# Substitutions in an antibody Fv against a Paenibacillus acyl carrier protein

The target was an acyl carrier protein from Paenibacillus. Its site was a partly hydrophobic helical face flanked by loops bearing charged residues.

Target: MDPSQQIRELIIEVTKLEQDTPFSPDLPLSELGLHSMRVVELIVKLETAFDIEISDDVTVEDFQTLQHIISLVEGILNE

Starting Fv: VH: EVQLVESGGGLVQPGGSLRLSCAASEFPFSRSIMSWVRQAPGKGLEWVSVIVNKTMAYYADSVKGRFTISRDNSKNTLYLQMNSLRAEDTGVYYCARNDDGYFDYWGQGTLVTVSS VL: DIQMTQSPSSLSASVGDRVTITCQASQDILDDLNWYQQKPGKAPKLLIFDASNLYTGVPSRFSASGSGTDFTFTISSLQPEDIATYYCHQAYSVPQTFGQGTRLEIK

Co-folded model of the target and the binder:
Amino acid sequence: MDPSQQIRELIIEVTKLEQDTPFSPDLPLSELGLHSMRVVELIVKLETAFDIEISDDVTVEDFQTLQHIISLVEGILNE
Amino acid sequence: EVQLVESGGGLVQPGGSLRLSCAASEFPFSRSIMSWVRQAPGKGLEWVSVIVNKTMAYYADSVKGRFTISRDNSKNTLYLQMNSLRAEDTGVYYCARNDDGYFDYWGQGTLVTVSS
Amino acid sequence: DIQMTQSPSSLSASVGDRVTITCQASQDILDDLNWYQQKPGKAPKLLIFDASNLYTGVPSRFSASGSGTDFTFTISSLQPEDIATYYCHQAYSVPQTFGQGTRLEIK
């Protein structure tokens, strides 16, 4: 499956939106309700889905948009 | 069914240290967010700490710099290292699983008493 | 930090009564609010998650509603086994916080 589609689905899951809710890759995810603890939940779901470990040096900017999260995940996968 | 069993509580003098353990079973511990929640005698619940993965953790202001949450996924065990203990740290310490923003399973708790 | 204020701190009611407990957040927490029951000498037990969802196995006399800053928990017909302390809990941000609790007694 395309990583970007997987990540989109996980964002929809943690923000409790309807399945297939559309949003721009550049939309600030805080506008979808992705706040503090929901970011924590998303981190665990990303680690499980991609079999990766996300370190404690990630920043709020890494989770600002779908595109930022894609870049984070792809960066870890290419290490 | 999910089981969480805390241990390591006891009587300790102010300034002392204790290490609490929580043995977990019947769920995928390594992919679960885990928390410690405490309760002073006759008082309400107080969140203490959460561990997200092996490295990412957060703490209540009252314990920052003194307590360290950690996990050993190979042993399905959650830990709380408590240093520089104070009388106000006295209470029952619960280990809890943090399923999607709520604590669906709790251990029975272990009592920590900080007293001279 | 998000402060959670429960009301009342304690109450006494008769079997069969409707009981209402409220919880107010110091800022908007969407629906990231949970309710727990704690009986004396026992660990807390989840009743309601995400403001209004009844956790599996919880009797239907328990319900809750609200969003944003104002939340309500209701027992429609109080039973003797409902003697407990009830807590609200925000899971919107770290540090997570609980209300101070509402002690419920049967008269």

Every structure here was predicted, and every binding verdict was computed from those models rather than measured. Numbering runs sequentially along each chain. Antibody residues carry VH or VL, and unprefixed residues are the target's. Each mutant was made from the incumbent, the best design so far.

## CDR-H2 and the light-chain loops

The predicted effect on affinity of VH p.Asn53Ser and p.Lys54Ser with VL p.Asp32Val and p.Ser93Asn was strongly detrimental. No reliable pose emerged. VH Asn53 had hydrogen-bonded to Glu47 and the Ile54 backbone, which a shorter serine might not reach, and VL Asp32 had paired with Lys16 and Arg38.

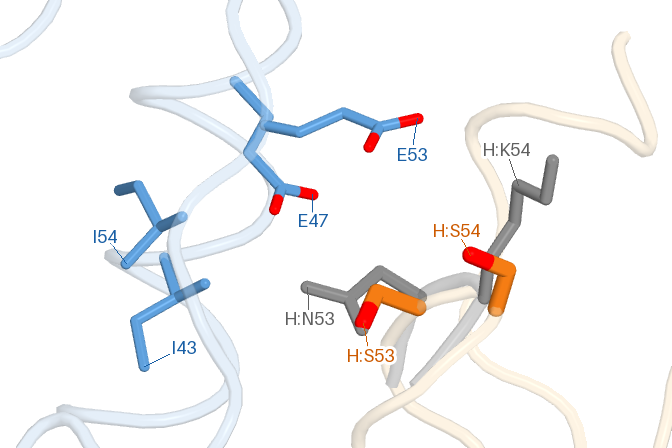
VH p.Asn53Ser and p.Lys54Ser near Glu47, Glu53 and Ile54, with old side chains gray, new ones orange and target residues blue. In every panel, a dashed line is a polar contact in that particular model; only those that persist from model to model count as bonds in the text.

The mutant combining VH p.Met56Asn with VL p.Ala91Trp and p.Ser93Glu was compared with the incumbent, and its predicted binding was worse. Polar VH Asn56 kept Asp56 but lost hydrophobic Ile43, which VH Val52 picked up. VL Trp91 lay against Met37 and Arg38, while salt bridges from VL Asp31 to Arg38 and VL Asp32 to Lys16 disappeared.

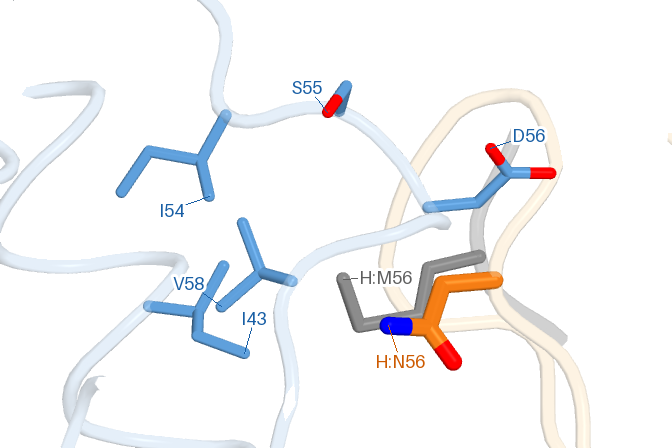
VH p.Met56Asn near Ile43 and Asp56.

With VH p.Asn98Leu and VL p.Asp32Ala, modelled binding improved, making this the incumbent. VH Leu98 packed against Met37, which asparagine had only grazed, plausibly a better nonpolar match. VL Ala32 gave up the bridges to Lys16 and Arg38, and VL Asp31 also lost Arg38, while VH Asp100 switched from Lys45 to Lys16.

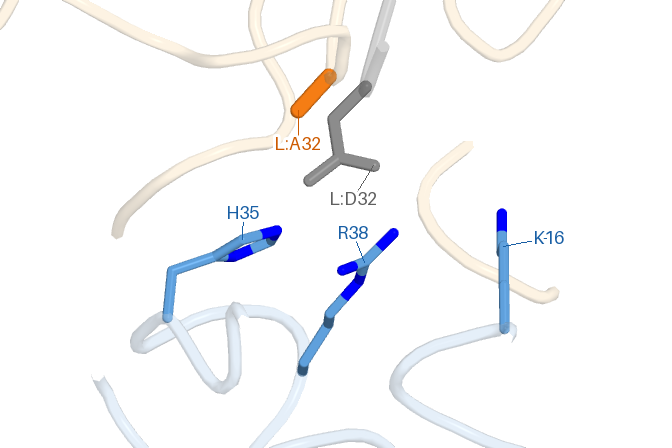
VL p.Asp32Ala near Lys16, His35 and Arg38.

For VH p.Arg31Leu with VL p.Leu30Tyr, p.Ala91Phe and p.Tyr92Asn, the computed verdict was strongly detrimental. The new rings met His35 and Met37, but the backbone hydrogen bonds of VL position 92 moved from those residues to Ser36, suggesting a displaced loop. VH Leu31 only brushed Thr48, where arginine had packed.

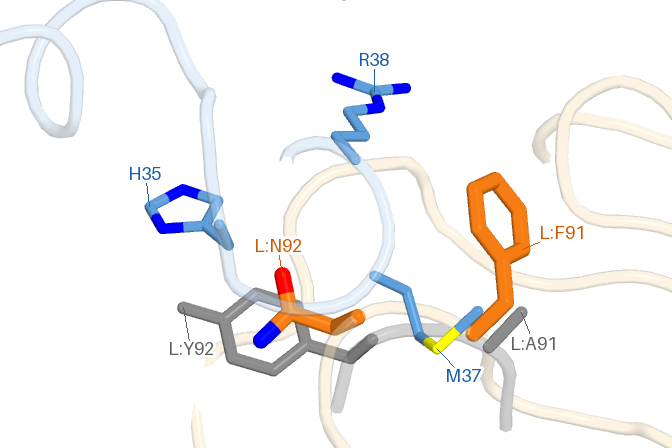
VL p.Tyr92Asn and p.Ala91Phe near His35, Met37 and Arg38.

## Around target Ile43 and Ser36

From VH p.Arg31Lys, p.Met56Ile and p.Asp99Tyr with VL p.Leu30Asp, essentially no effect on affinity was expected, and the incumbent stayed. VH Ile56 added Ser55 to methionine's contacts, and VH Thr55 bonded to the Asp56 backbone. Losses may have offset this, as VH Ile33 left Glu41 and VH Asp100 left Lys16.

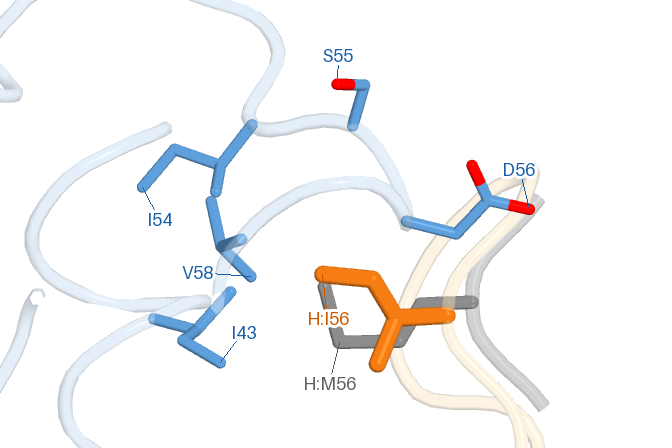
VH p.Met56Ile near Ile43, Ile54, Ser55 and Asp56.

Against the incumbent, the VH p.Met56Phe and p.Asp99Glu mutant was predicted to bind far worse. VH Phe56 traded Ile54 for Val58, and VH Asp100 lost its Lys16 bridge. The ring may have fitted poorly, although VH Glu99, with no stable target contact, could have acted indirectly.

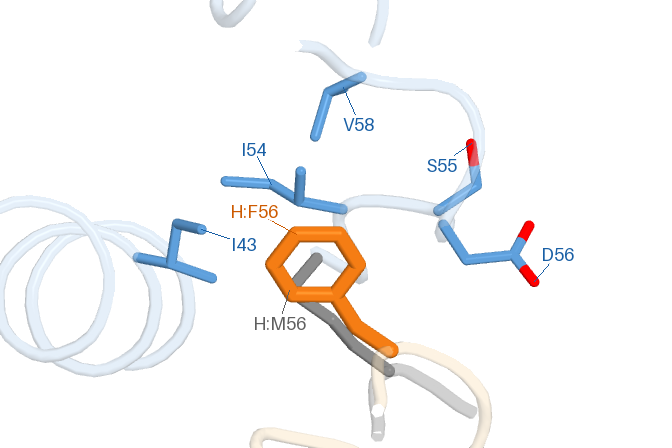
VH p.Met56Phe near Ile43, Ile54, Asp56 and Val58.

With VL p.Ala32Leu and p.Ser93Asn, modelled binding deteriorated. VL Asn93 gained hydrogen bonds to Ser36, and VL Leu32 merely skimmed Arg38. Across the interface, VH Arg31 lost its packing with Thr48 and VH Ile33 with Glu41, so the new bonds perhaps came with a poorer overall fit.

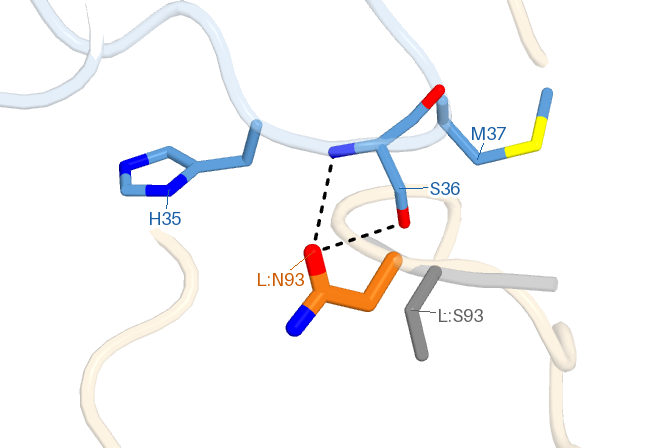
VL p.Ser93Asn near His35, Ser36 and Met37.

## The heavy-chain loops

The computed verdict on VH p.Thr55Pro with VL p.Asp31Ser was strongly detrimental. The complex could not be modelled with confidence. Both original residues had made only glancing contacts, but proline restricts the backbone and lacks an amide hydrogen, so it may have distorted CDR-H2.

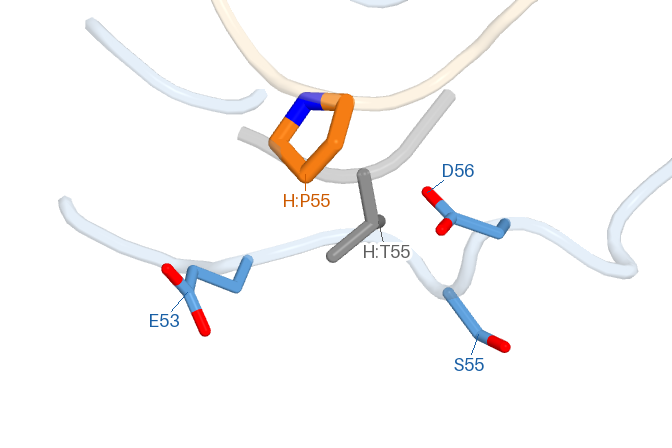
VH p.Thr55Pro near Glu53, Ser55 and Asp56.

The expected effect on affinity of VH p.Arg31Ser, p.Tyr58Leu and p.Gly101Asn was severely detrimental. Glu41 lost both its hydrogen bond from the VH Gly101 backbone and its packing with VH Ile33, while VH Ser31 scarcely reached Thr48. Glycine may have allowed a close approach that asparagine could not.

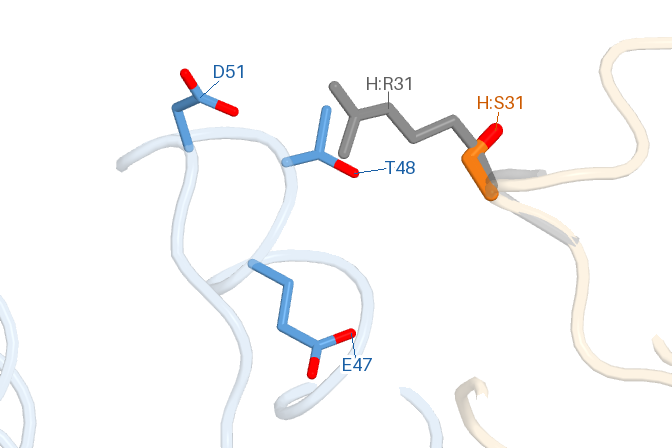
VH p.Arg31Ser near Glu47, Thr48 and Asp51.

The mutant carrying VH p.Met56Ile and p.Tyr102Arg with VL p.Ser52Thr was predicted to bind better and became the incumbent. Branched VH Ile56 again covered Ile43, Ile54, Ser55 and Asp56, a plausible but unisolated source of the gain. VL Thr52 made no lasting contact. Like charges also drew close, VH Arg102 to Lys16 and VH Asp99 to Glu41, which offered no explanation.

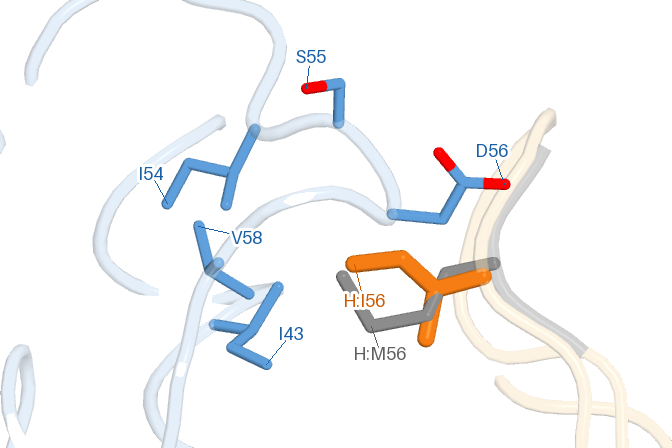
VH p.Met56Ile beside Ile43, Ile54, Ser55 and Asp56.

With VH p.Thr55Asn and p.Asp100Gln plus VL p.Leu30His and p.Ser93Trp, modelled binding deteriorated sharply. Neutral VH Gln100 lost the Lys16 salt bridge and the backbone hydrogen bond to Glu41, and VH Leu98 came off Met37. A bond from VH Asn55 to Glu53 and packing of VL Trp93 against His35 apparently could not compensate.

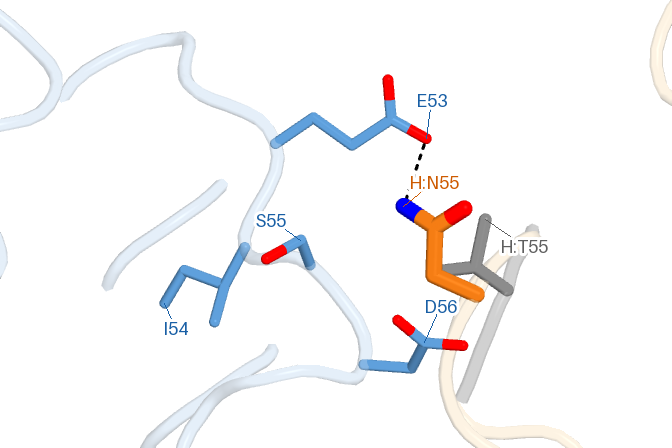
VH p.Thr55Asn near Glu53, Ser55 and Asp56.

## The helical face and its rim

For VH p.Ile33Pro with VL p.Leu30Gly, p.Ala32Val and p.Tyr92Trp, the computed verdict was detrimental. VL Trp92 preserved tyrosine's contacts with His35 and Met37, so the heavy chain seemed the likelier cause. VH Ile33 had spanned Val40, Glu41 and Val44, whereas proline held only Val44, and VH Asp100 lost its bonds to Lys16 and Glu41.

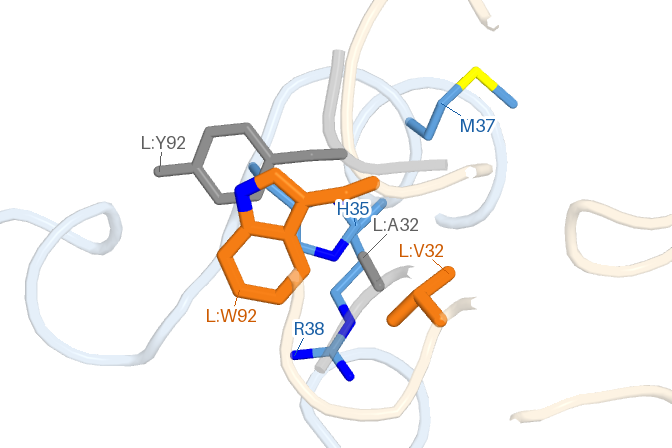
VL p.Tyr92Trp and p.Ala32Val near His35, Met37 and Arg38.

The predicted effect on affinity of VH p.Ile33Phe with VL p.Ser93Phe and p.Val94Ile was strongly detrimental. There was no trustworthy pose to inspect. All the substitutions added bulk beside the helix, so crowding was a possible cause.

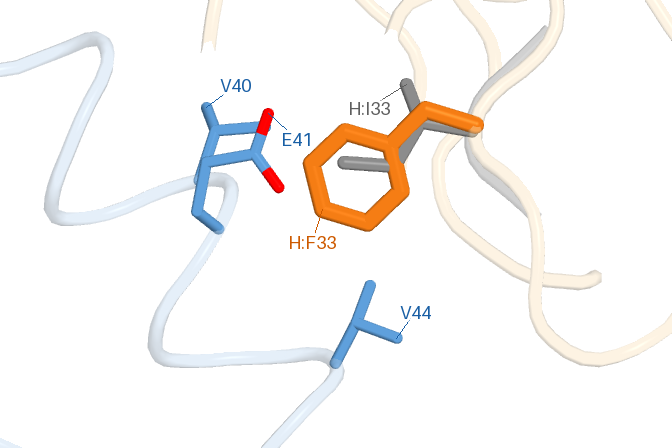
VH p.Ile33Phe, laid onto the earlier design's pose, near Val40, Glu41 and Val44.

The mutant with VH p.Arg31Lys and p.Phe103Leu plus VL p.Asp31Glu and p.Pro95Leu was predicted to bind better and took over as incumbent. None of the new side chains did more than graze the target. However, VL Val94 shifted from Met37 to Ser36 and Val40, VH Tyr58 settled against Val40, and VH Val52 left Ile43, suggesting an indirect gain through loop repositioning.

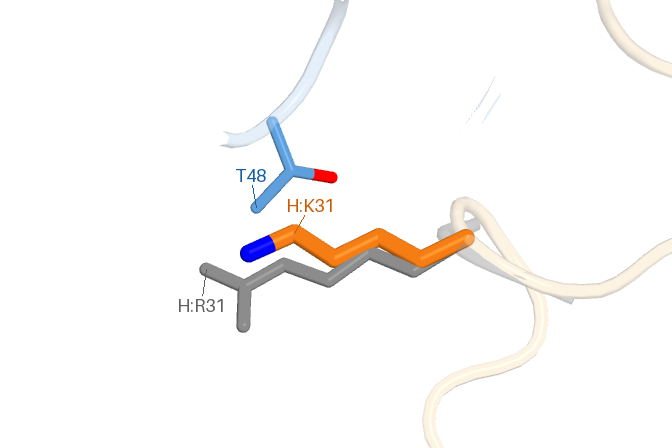
VH p.Arg31Lys near Thr48.

With VH p.Asn53Asp and p.Ile56Leu plus VL p.Val94Tyr, modelled binding deteriorated. VH Asp53 lost the hydrogen bonds to Glu47 and Ile54, replacing a donor amide with a negative charge that probably repelled Glu47. VH Leu56 only brushed Ile43 and Asp56, while VL Tyr94 kept valine's contacts.

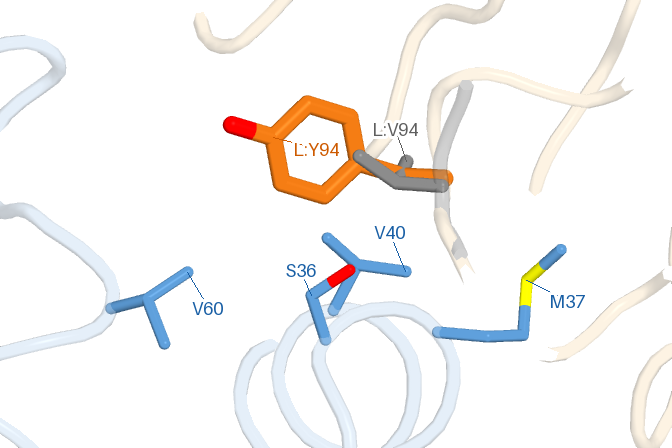
VL p.Val94Tyr near Ser36, Met37 and Val40.

The computed verdict on VH p.Leu98Asn with VL p.Glu31Asp was inconsequential, and the incumbent stayed. Packing against Met37 loosened, and VH Gly101 lost its bond to Glu41. Neither contact seemed essential in this background, a caution against crediting VH Leu98 alone for the earlier gain.

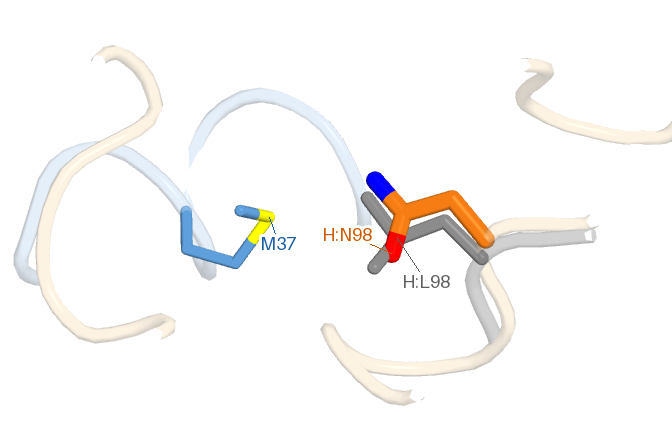
VH p.Leu98Asn near Met37.

From VH p.Lys31Arg and p.Leu103Phe with VL p.Leu30Glu and p.Thr52Ser, no real effect on affinity was expected, and none was kept. VH Arg31 regained its packing with Thr48 and VH Val52 with Ile43. The other substituted residues touched the target faintly at most, consistent with tolerant peripheral positions.

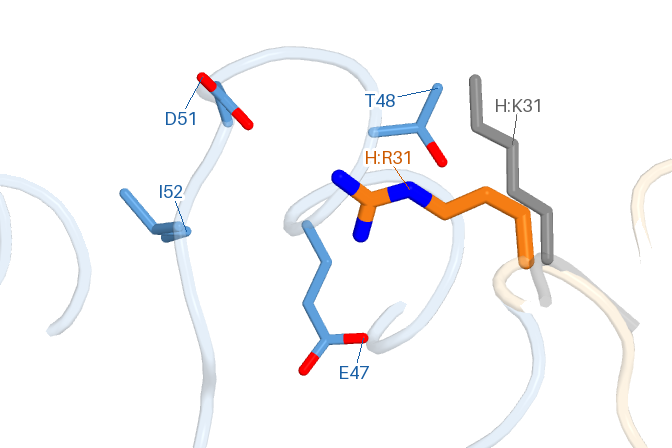
VH p.Lys31Arg near Glu47, Thr48 and Asp51.

## The whole interface

The best design carried VH p.Arg31Lys, p.Met56Ile, p.Asn98Leu, p.Tyr102Arg and p.Phe103Leu with VL p.Asp31Glu, p.Asp32Ala, p.Ser52Thr and p.Pro95Leu. It was predicted to bind far better than the start, with a confidently modelled interface.

Final Fv: VH: EVQLVESGGGLVQPGGSLRLSCAASEFPFSKSIMSWVRQAPGKGLEWVSVIVNKTIAYYADSVKGRFTISRDNSKNTLYLQMNSLRAEDTGVYYCARLDDGRLDYWGQGTLVTVSS VL: DIQMTQSPSSLSASVGDRVTITCQASQDILEALNWYQQKPGKAPKLLIFDATNLYTGVPSRFSASGSGTDFTFTISSLQPEDIATYYCHQAYSVLQTFGQGTRLEIK

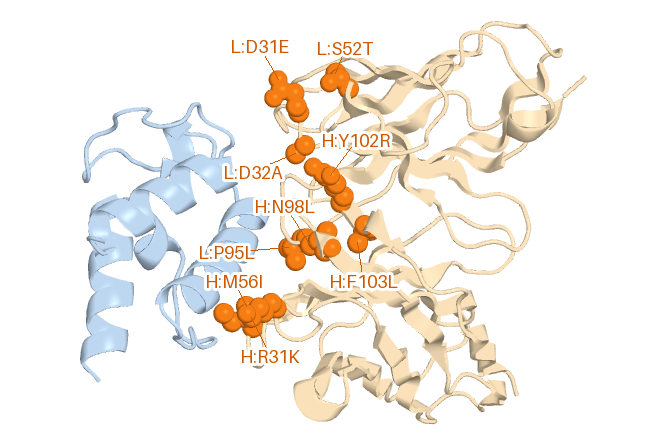
The final complex, with the target pale blue, the binder pale orange and side chains differing from the start as orange spheres.

Substitutions always came in groups, so preferences at single positions remained inferences. Along the helix, the predictions favored moderately sized nonpolar side chains: VH Ile33 over Val40 and Val44, VL Val94 beside Val40 and, less critically, VH Leu98 on Met37. On the acidic side, they favored the donor amide of VH Asn53 at Glu47 and branched VH Ile56 across Ile43 and the Ile54 to Asp56 loop. Elsewhere they favored aromatic VL Tyr92 on His35, acidic VH Asp100 and VL Asp50 at Lys16, and small VH Gly101 by Glu41.

The predictions disfavored mutants with serine or aspartate at VH 53, proline at VH 33 or VH 55, phenylalanine at VH 33 or VH 56, or asparagine or leucine at VH 56. Extra contacts at the rim generally failed to make up for disturbing these central positions.